A helical minibinder against an L,D-transpeptidase domain

How could a small binder hold a surface where aromatic rings lay among amides, positive charges and backbone groups? Covering the rings called for nonpolar bulk, while any polar group buried along the way needed a partner. That was the problem posed by this site, formed of strands and loops on an L,D-transpeptidase catalytic domain-containing protein from Bacillota.

The target: MAYQIFISVGKKRMTVTRNGRTIRRYPIAVGKMLTPTPVGTYTIINKQPNPGGPFGVMWMGLSAPHYGIHGTNDPSSIGKNVSKGCIRMFNKDVLELSRMVPVGTRVYIGR

The starting binder: SEIARVLAKIAYARAQIRKYKRRLRRARRRRAGTSSSSRRRRYSRQATYAYTQLQINYILLDEYQEELAKAIANQ

This is the structural model for those sequences.
Amino acid sequence: MAYQIFISVGKKRMTVTRNGRTIRRYPIAVGKMLTPTPVGTYTIINKQPNPGGPFGVMWMGLSAPHYGIHGTNDPSSIGKNVSKGCIRMFNKDVLELSRMVPVGTRVYIGR
Amino acid sequence: SEIARVLAKIAYARAQIRKYKRRLRRARRRRAGTSSSSRRRRYSRQATYAYTQLQINYILLDEYQEELAKAIANQ
């Protein structure tokens, strides 16, 4: 069973596939123009529920330094270019994602 | 004061970064130095937790530094 995550910075959308089939799509917030979310191929390397601060209910770290997929305490930011590069999700969505995909899941970030 | 509050947050984040840099190096060293599978798993968990804290605190530090700049500008 192979999960993959595809992030479109331009569309501000995450697509999750399992064995090559789309099973979920989520709206996301991405980085500002001056601090863009870095395009590339990464993996999920850690998870922490309830990380504190602005991260909402879940943190999932990426193999890139200082980047992650996390929840938010500001749901109005979803769908916007507002972060310093991290991927923000609604808290309900990041919890669902966290239960679905394991550490080691590949994350492809493109335009 | 707003500036004093933000400086305290910066100091805390910097202290957390120093702490978890040390813990990460130590956990990696201890993992490399043991043949015990149970100890290797324990040290791997410690390394993972330390790196998670580093990722989080570097992001917080950047946020607090921006908050400080805004607080100074509003002075």
């Amino acid at each position: 069973m192979a999960y993959q995550i595809f992030i479109s910075v331009g569309k501000k959308r995450m697509t999750v596939t399992r064995n090559g089939r789309t099973i979920r799509r989520y709206p996301i917030a991405v980085g500002k123009m001056l601090t863009p979310t870095p395009v590339g191929t990464y993996t999920i390397i850690n998870k922490q529920p309830n990380p504190g601060g602005p991260f909402g209910v879940m943190w999932m770290g990426l193999s890139a330094p200082h980047y992650g997929i996390h929840g938010t305490n500001d749901p109005s930011s979803i769908g916007k270019n507002v972060s310093k590069g991290c991927i923000r999700m609604f808290n309900k969505d990041v919890l669902e994602l966290s239960r679905m995909v394991p550490v080691g899941t590949r994350v492809y970030i493109g335009r | 004061s707003e500036i004093a509050r933000v400086l305290a947050k910066i100091a805390y984040a910097r202290a957390q970064i120093r702490k978890y840099k040390r813990r990460l190096r130590r956990a990696r060293r201890r993992r490399a130095g043991t043949s015990s599978s149970s100890r290797r798993r324990r040290y791997s968990r410690q390394a993972t937790y330390a790196y998670t804290q580093l990722q989080i605190n570097y992001i917080l530090l950047d946020e607090y530094q921006e908050e400080l700049a805004k607080a100074i500008a509003n002075q």

All structures and outcomes here were computed, with no experimental check. Each mutant was built on the best design so far, called the reference, and compared with it.

1. We began with p.Tyr51Glu in the binder's second helix, where the tyrosine rested against target Ile45. Predicted affinity fell sharply, and the mutant had no reliable placement on the target. A shorter, charged side chain was probably a poor cover for that hydrocarbon surface.

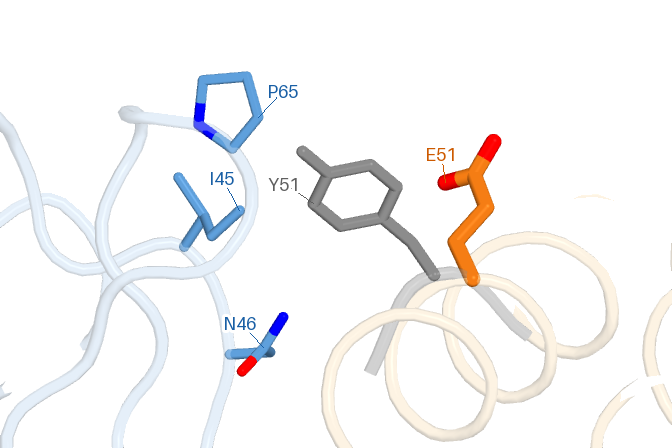
The site of p.Tyr51Glu near target Ile45, Asn46 and Pro65, with the old side chain gray, the new one orange and target residues blue. Here and below, any dashes link polar atoms that lie close in one sampled model; the description keeps to bonds found in a majority of the models.

2. One turn along, p.Gln55His replaced a glutamine that lay against target Trp59 and hydrogen-bonded to target Asn46 and the Leu62 backbone. This mutant was predicted to bind far worse. No convincing complex emerged; although histidine can form hydrogen bonds, its ring may not have reached the same partners.

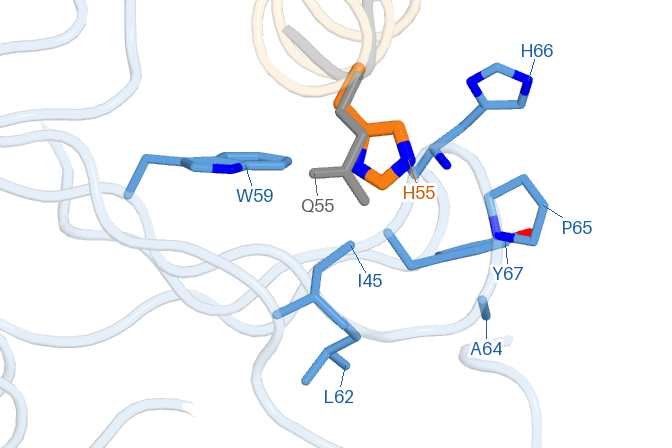
The site of p.Gln55His with target Trp59, Leu62, His66 and Tyr67.

3. In p.Tyr49Trp, the original second-helix residue only grazed target Gln48. Predicted binding hardly moved. Tryptophan did settle against Gln48, but this apparently peripheral contact added too little to be kept.

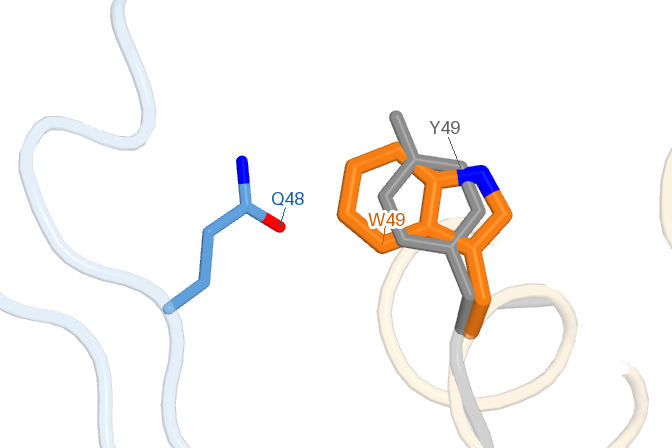
The site of p.Tyr49Trp beside target Gln48.

4. Binder Ile59, changed in p.Ile59Tyr, nestled among target Phe55, Trp59, His66 and Cys86. The mutant was far inferior by the score. Its binding mode was uncertain, and a likely explanation was that the long aromatic side chain could not fit the hollow.

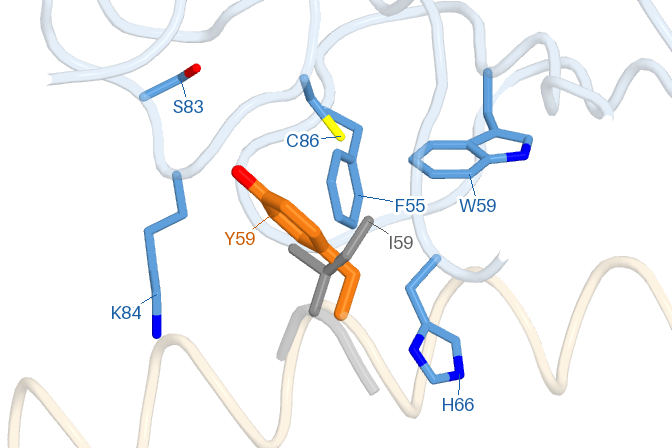
The site of p.Ile59Tyr among target Phe55, Trp59, His66 and Cys86.

5. Next came p.Ile56Thr, at a second-helix position pressed against target Phe55 and Trp59. It was predicted to impair binding severely, leaving no dependable pose. Threonine kept the branching but lost hydrocarbon and added a hydroxyl, which presumably suited those rings poorly.

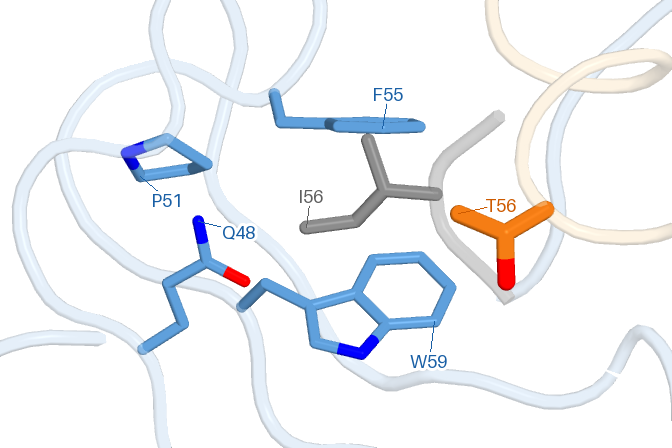
The site of p.Ile56Thr with target Gln48, Pro51, Phe55 and Trp59.

6. With p.Ile59Val we returned to the isoleucine enclosed by target Phe55, Trp59, His66 and Cys86. Predicted affinity rose, and this mutant became the reference. Valine retained all those partners, while binder Ile56 gained contact with target Gln48. Removing one carbon may have let the helix seat more comfortably.

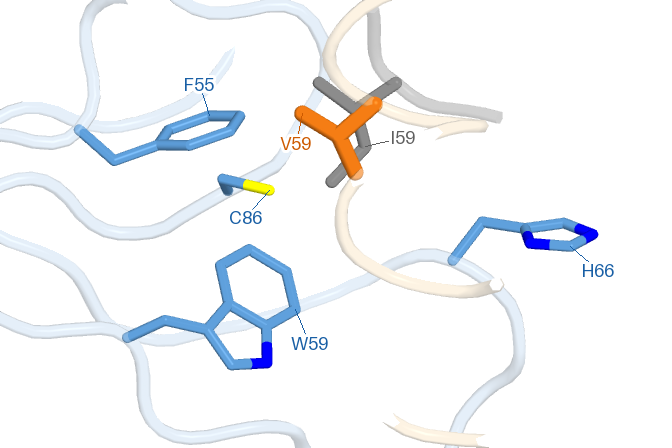
The site of p.Ile59Val among target Phe55, Trp59, His66 and Cys86.

7. The mutation p.Tyr51Arg again removed the ring lying on target Ile45. The mutant was predicted to bind worse. Arginine found no lasting partner. Binder Gln55 gained a hydrogen bond to the target's Tyr67 backbone, but binder Lys70 came near the similarly charged target Lys32. With both charges disfavored at position 51, lost nonpolar packing seemed the common cause.

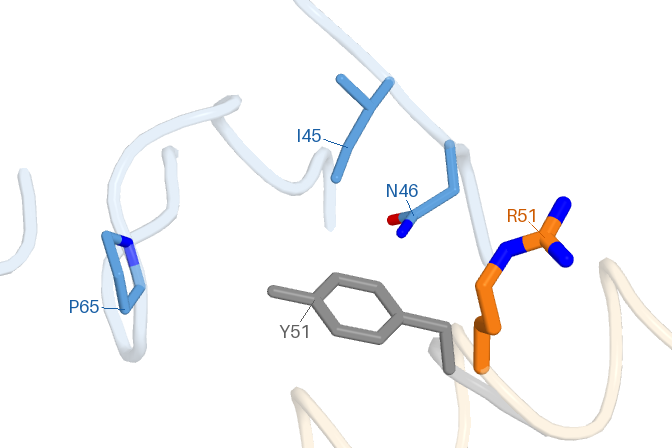
The site of p.Tyr51Arg near target Ile45, Asn46 and Pro65.

8. In p.Gln55Met, a thioether replaced the amide that bonded to target Asn46 and the Leu62 backbone beside Trp59. Predicted affinity dropped steeply, and the complex could not be modelled with confidence. Methionine had similar length and flexibility, which suggested that the missing hydrogen bonds mattered.

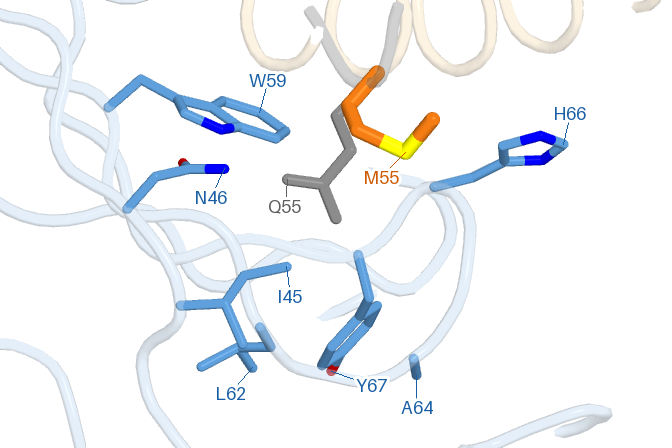
The site of p.Gln55Met with target Asn46, Trp59 and Leu62.

9. Over in the binder's first helix, p.Lys21Glu reversed the charge of a residue with no persistent target contact. The score was essentially unchanged. Glutamate also stayed clear of the target, probably explaining the indifference, and lysine remained.

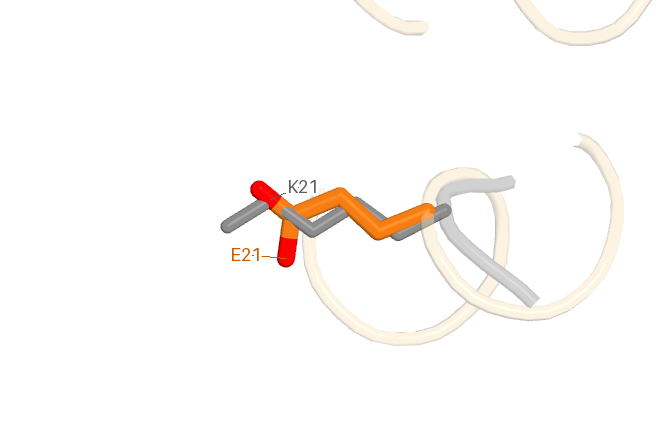
The site of p.Lys21Glu, with no target residue close enough to draw.

10. Back on the second helix, p.Thr52Tyr altered a threonine that touched and hydrogen-bonded to target Asn46. The mutant proved much inferior by the score. It had no trustworthy pose; the large ring may have both crowded the target strand and moved the hydroxyl away from its partner.

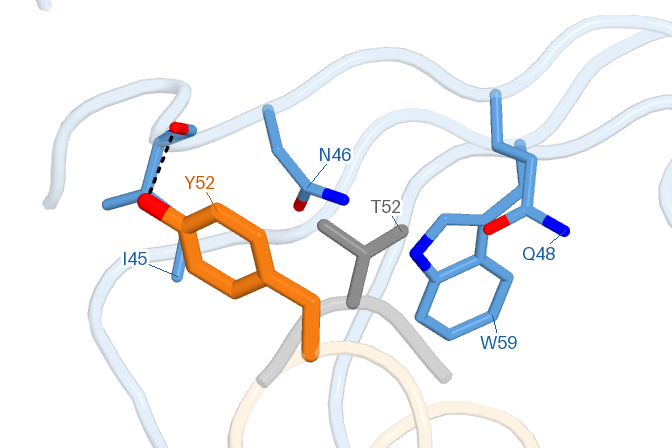
The site of p.Thr52Tyr with target Ile45, Asn46, Gln48 and Trp59.

11. An aromatic option, p.Gln55Phe, replaced the glutamine linking target Asn46, Trp59 and the Leu62 backbone. Predicted binding was again far worse, with the binder's placement unresolved. Taken with histidine and methionine, this implied a need for the amide's particular hydrogen-bonding geometry.

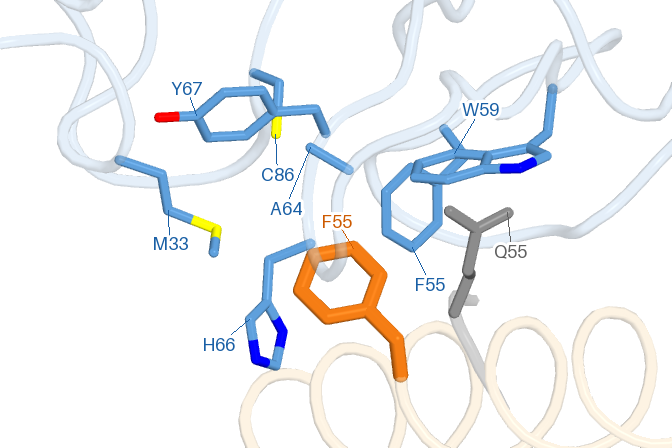
The site of p.Gln55Phe with target Phe55, Trp59, His66 and Tyr67.

12. Farther along the helix, p.Glu63Ile changed a glutamate that merely brushed target Pro54 and Arg88. It was predicted to improve binding and joined Val59 in the reference. Isoleucine lay against target Phe55 and Lys84, although binder Asp62 lost its packing on Lys84. Extending the nonpolar face over Phe55 probably outweighed that loss.

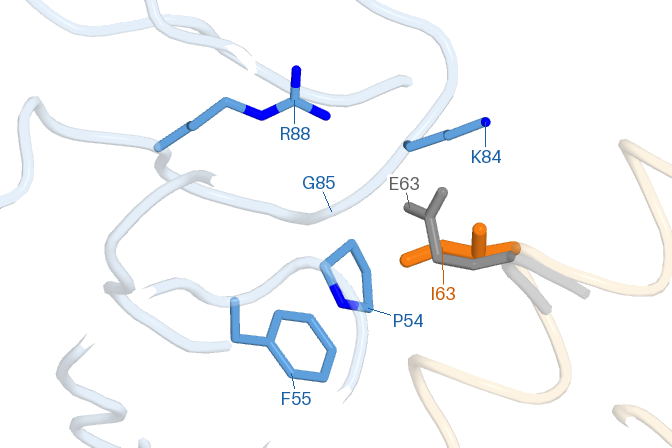
The site of p.Glu63Ile with target Pro54, Phe55, Lys84 and Arg88.

13. Near the end of that helix, p.Lys70Ile replaced a lysine in faint contact with target Ser83. Predicted affinity stayed about level, so the mutation was left behind. Isoleucine made no regular contact and seemingly had no surface within reach to bury.

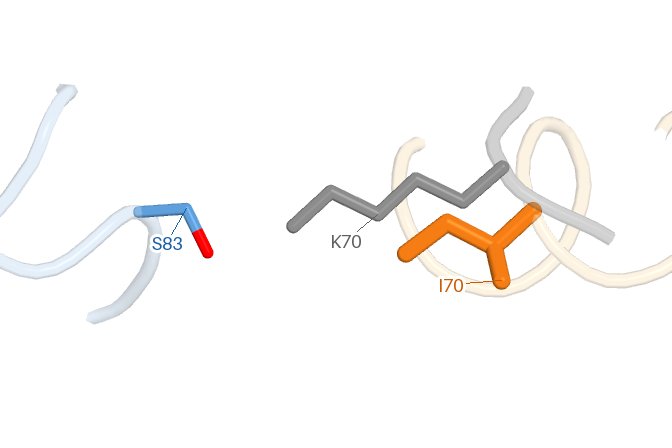
The site of p.Lys70Ile beside target Ser83.

14. The mutation p.Tyr12Lys affected a first-helix tyrosine that had no stable contact with the target. This mutant was superior by the score and became the reference. Lysine made no such contact either, so the contacts did not explain the gain.

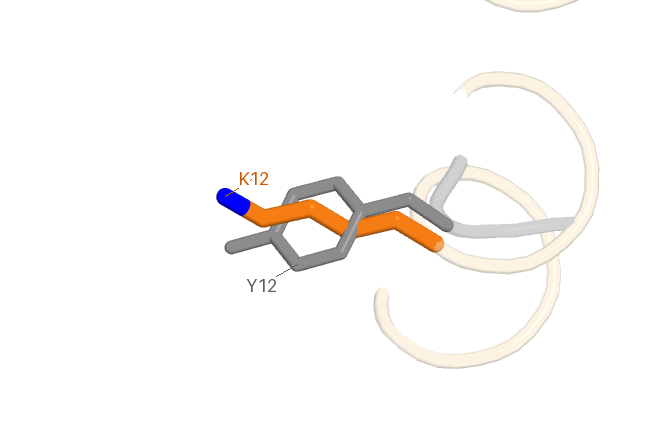
The site of p.Tyr12Lys, with no target residue close enough to draw.

15. With p.Val59Leu, a larger side chain replaced the valine among target Phe55, Trp59, His66 and Cys86. Predicted affinity fell. Leucine missed His66; binder Leu60 left target Pro54, and binder Glu66 lost target Ser83 and Lys84, though binder Ile56 reached target Pro51. The extra bulk probably shifted the helix, consistent with valine's advantage over isoleucine and the steep penalty for tyrosine.

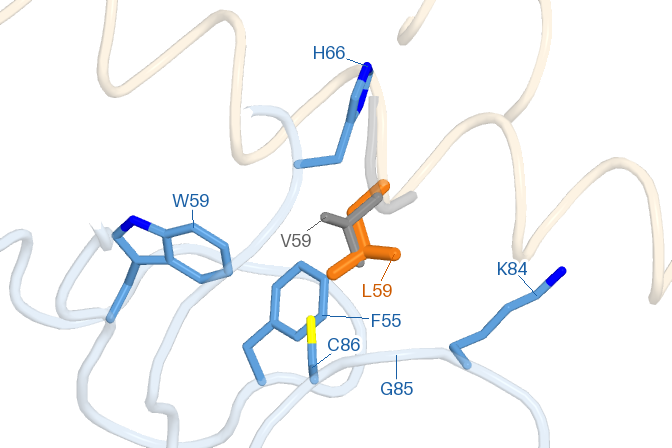
The site of p.Val59Leu among target Phe55, Trp59, His66 and Cys86.

16. In p.Glu66Asp, the shortened binder residue was one that hydrogen-bonded to target Ser83 and leaned on Lys84. The mutant was predicted to bind about equally well, and glutamate stayed. Aspartate lost the hydrogen bond but still touched Lys84, as binder Asp62 now did too. That bond appeared dispensable, or its loss was offset.

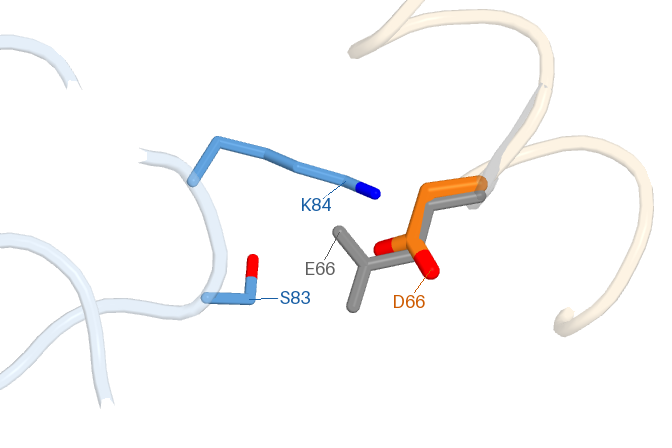
The site of p.Glu66Asp beside target Ser83 and Lys84.

17. The mutation p.Leu60Asn put an amide where the binder's leucine covered target Pro54 and Phe55. It was predicted to impair binding greatly. Asparagine kept only Phe55, and binder Glu66 lost target Ser83 and Lys84. Binder Gln55 and Tyr58 newly met target Pro65, and binder Val59 met target Met33, suggesting that the helix shifted once this nonpolar support was gone.

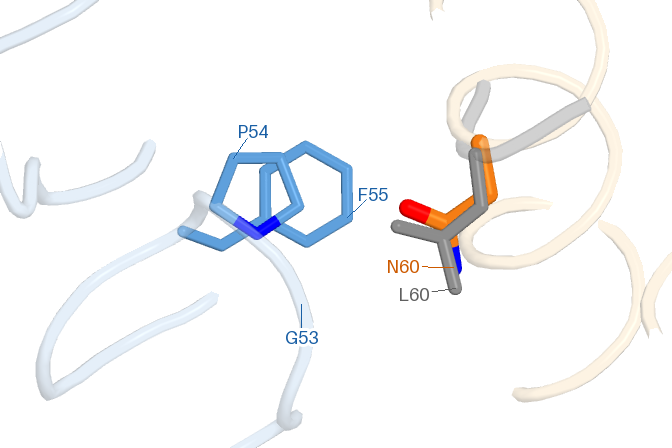
The site of p.Leu60Asn with target Gly53, Pro54 and Phe55.

The best design overall carried p.Tyr12Lys + p.Ile59Val + p.Glu63Ile. It was far superior to the starting binder by the score, and its interface was modelled with confidence.

Its sequence: SEIARVLAKIAKARAQIRKYKRRLRRARRRRAGTSSSSRRRRYSRQATYAYTQLQINYVLLDIYQEELAKAIANQ

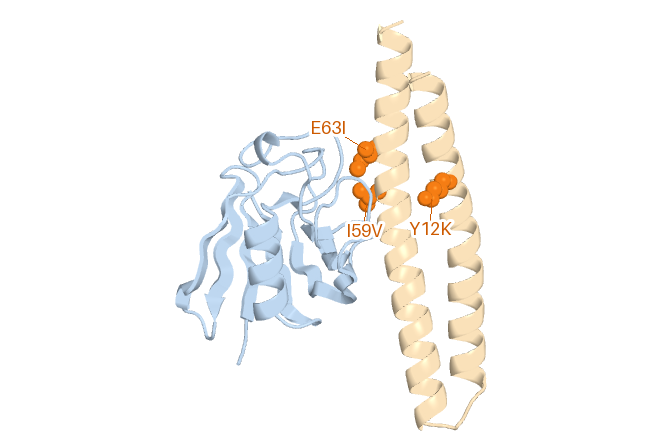
The final complex, with the target pale blue, the binder pale orange and side chains that differ from the start as orange spheres.

What, then, did this target want? The predictions favored a helix with a closely fitted aliphatic face. Binder Val59 suited the hollow formed by target Phe55, Trp59, His66 and Cys86, while binder Ile56, Leu60 and Ile63 surrounded target Phe55. Beside that face they favored specific polar groups: binder Gln55 bonding to target Asn46 and the Leu62 backbone, and the small Thr52 also bonding to Asn46. Binder Tyr51 supplied a ring to cover target Ile45.

Binder Gln53 and Tyr58 contacted target Gln48 and His66, respectively, but were never varied. Binder positions 21, 49, 66 and 70 tolerated the changes tried, and lysine was preferred at 12 for unclear reasons. The predictions argued against charge at binder position 51, a bulky ring at 52, replacing the amide at 55, small polar side chains at 56 or 60, and side chains larger than valine at 59.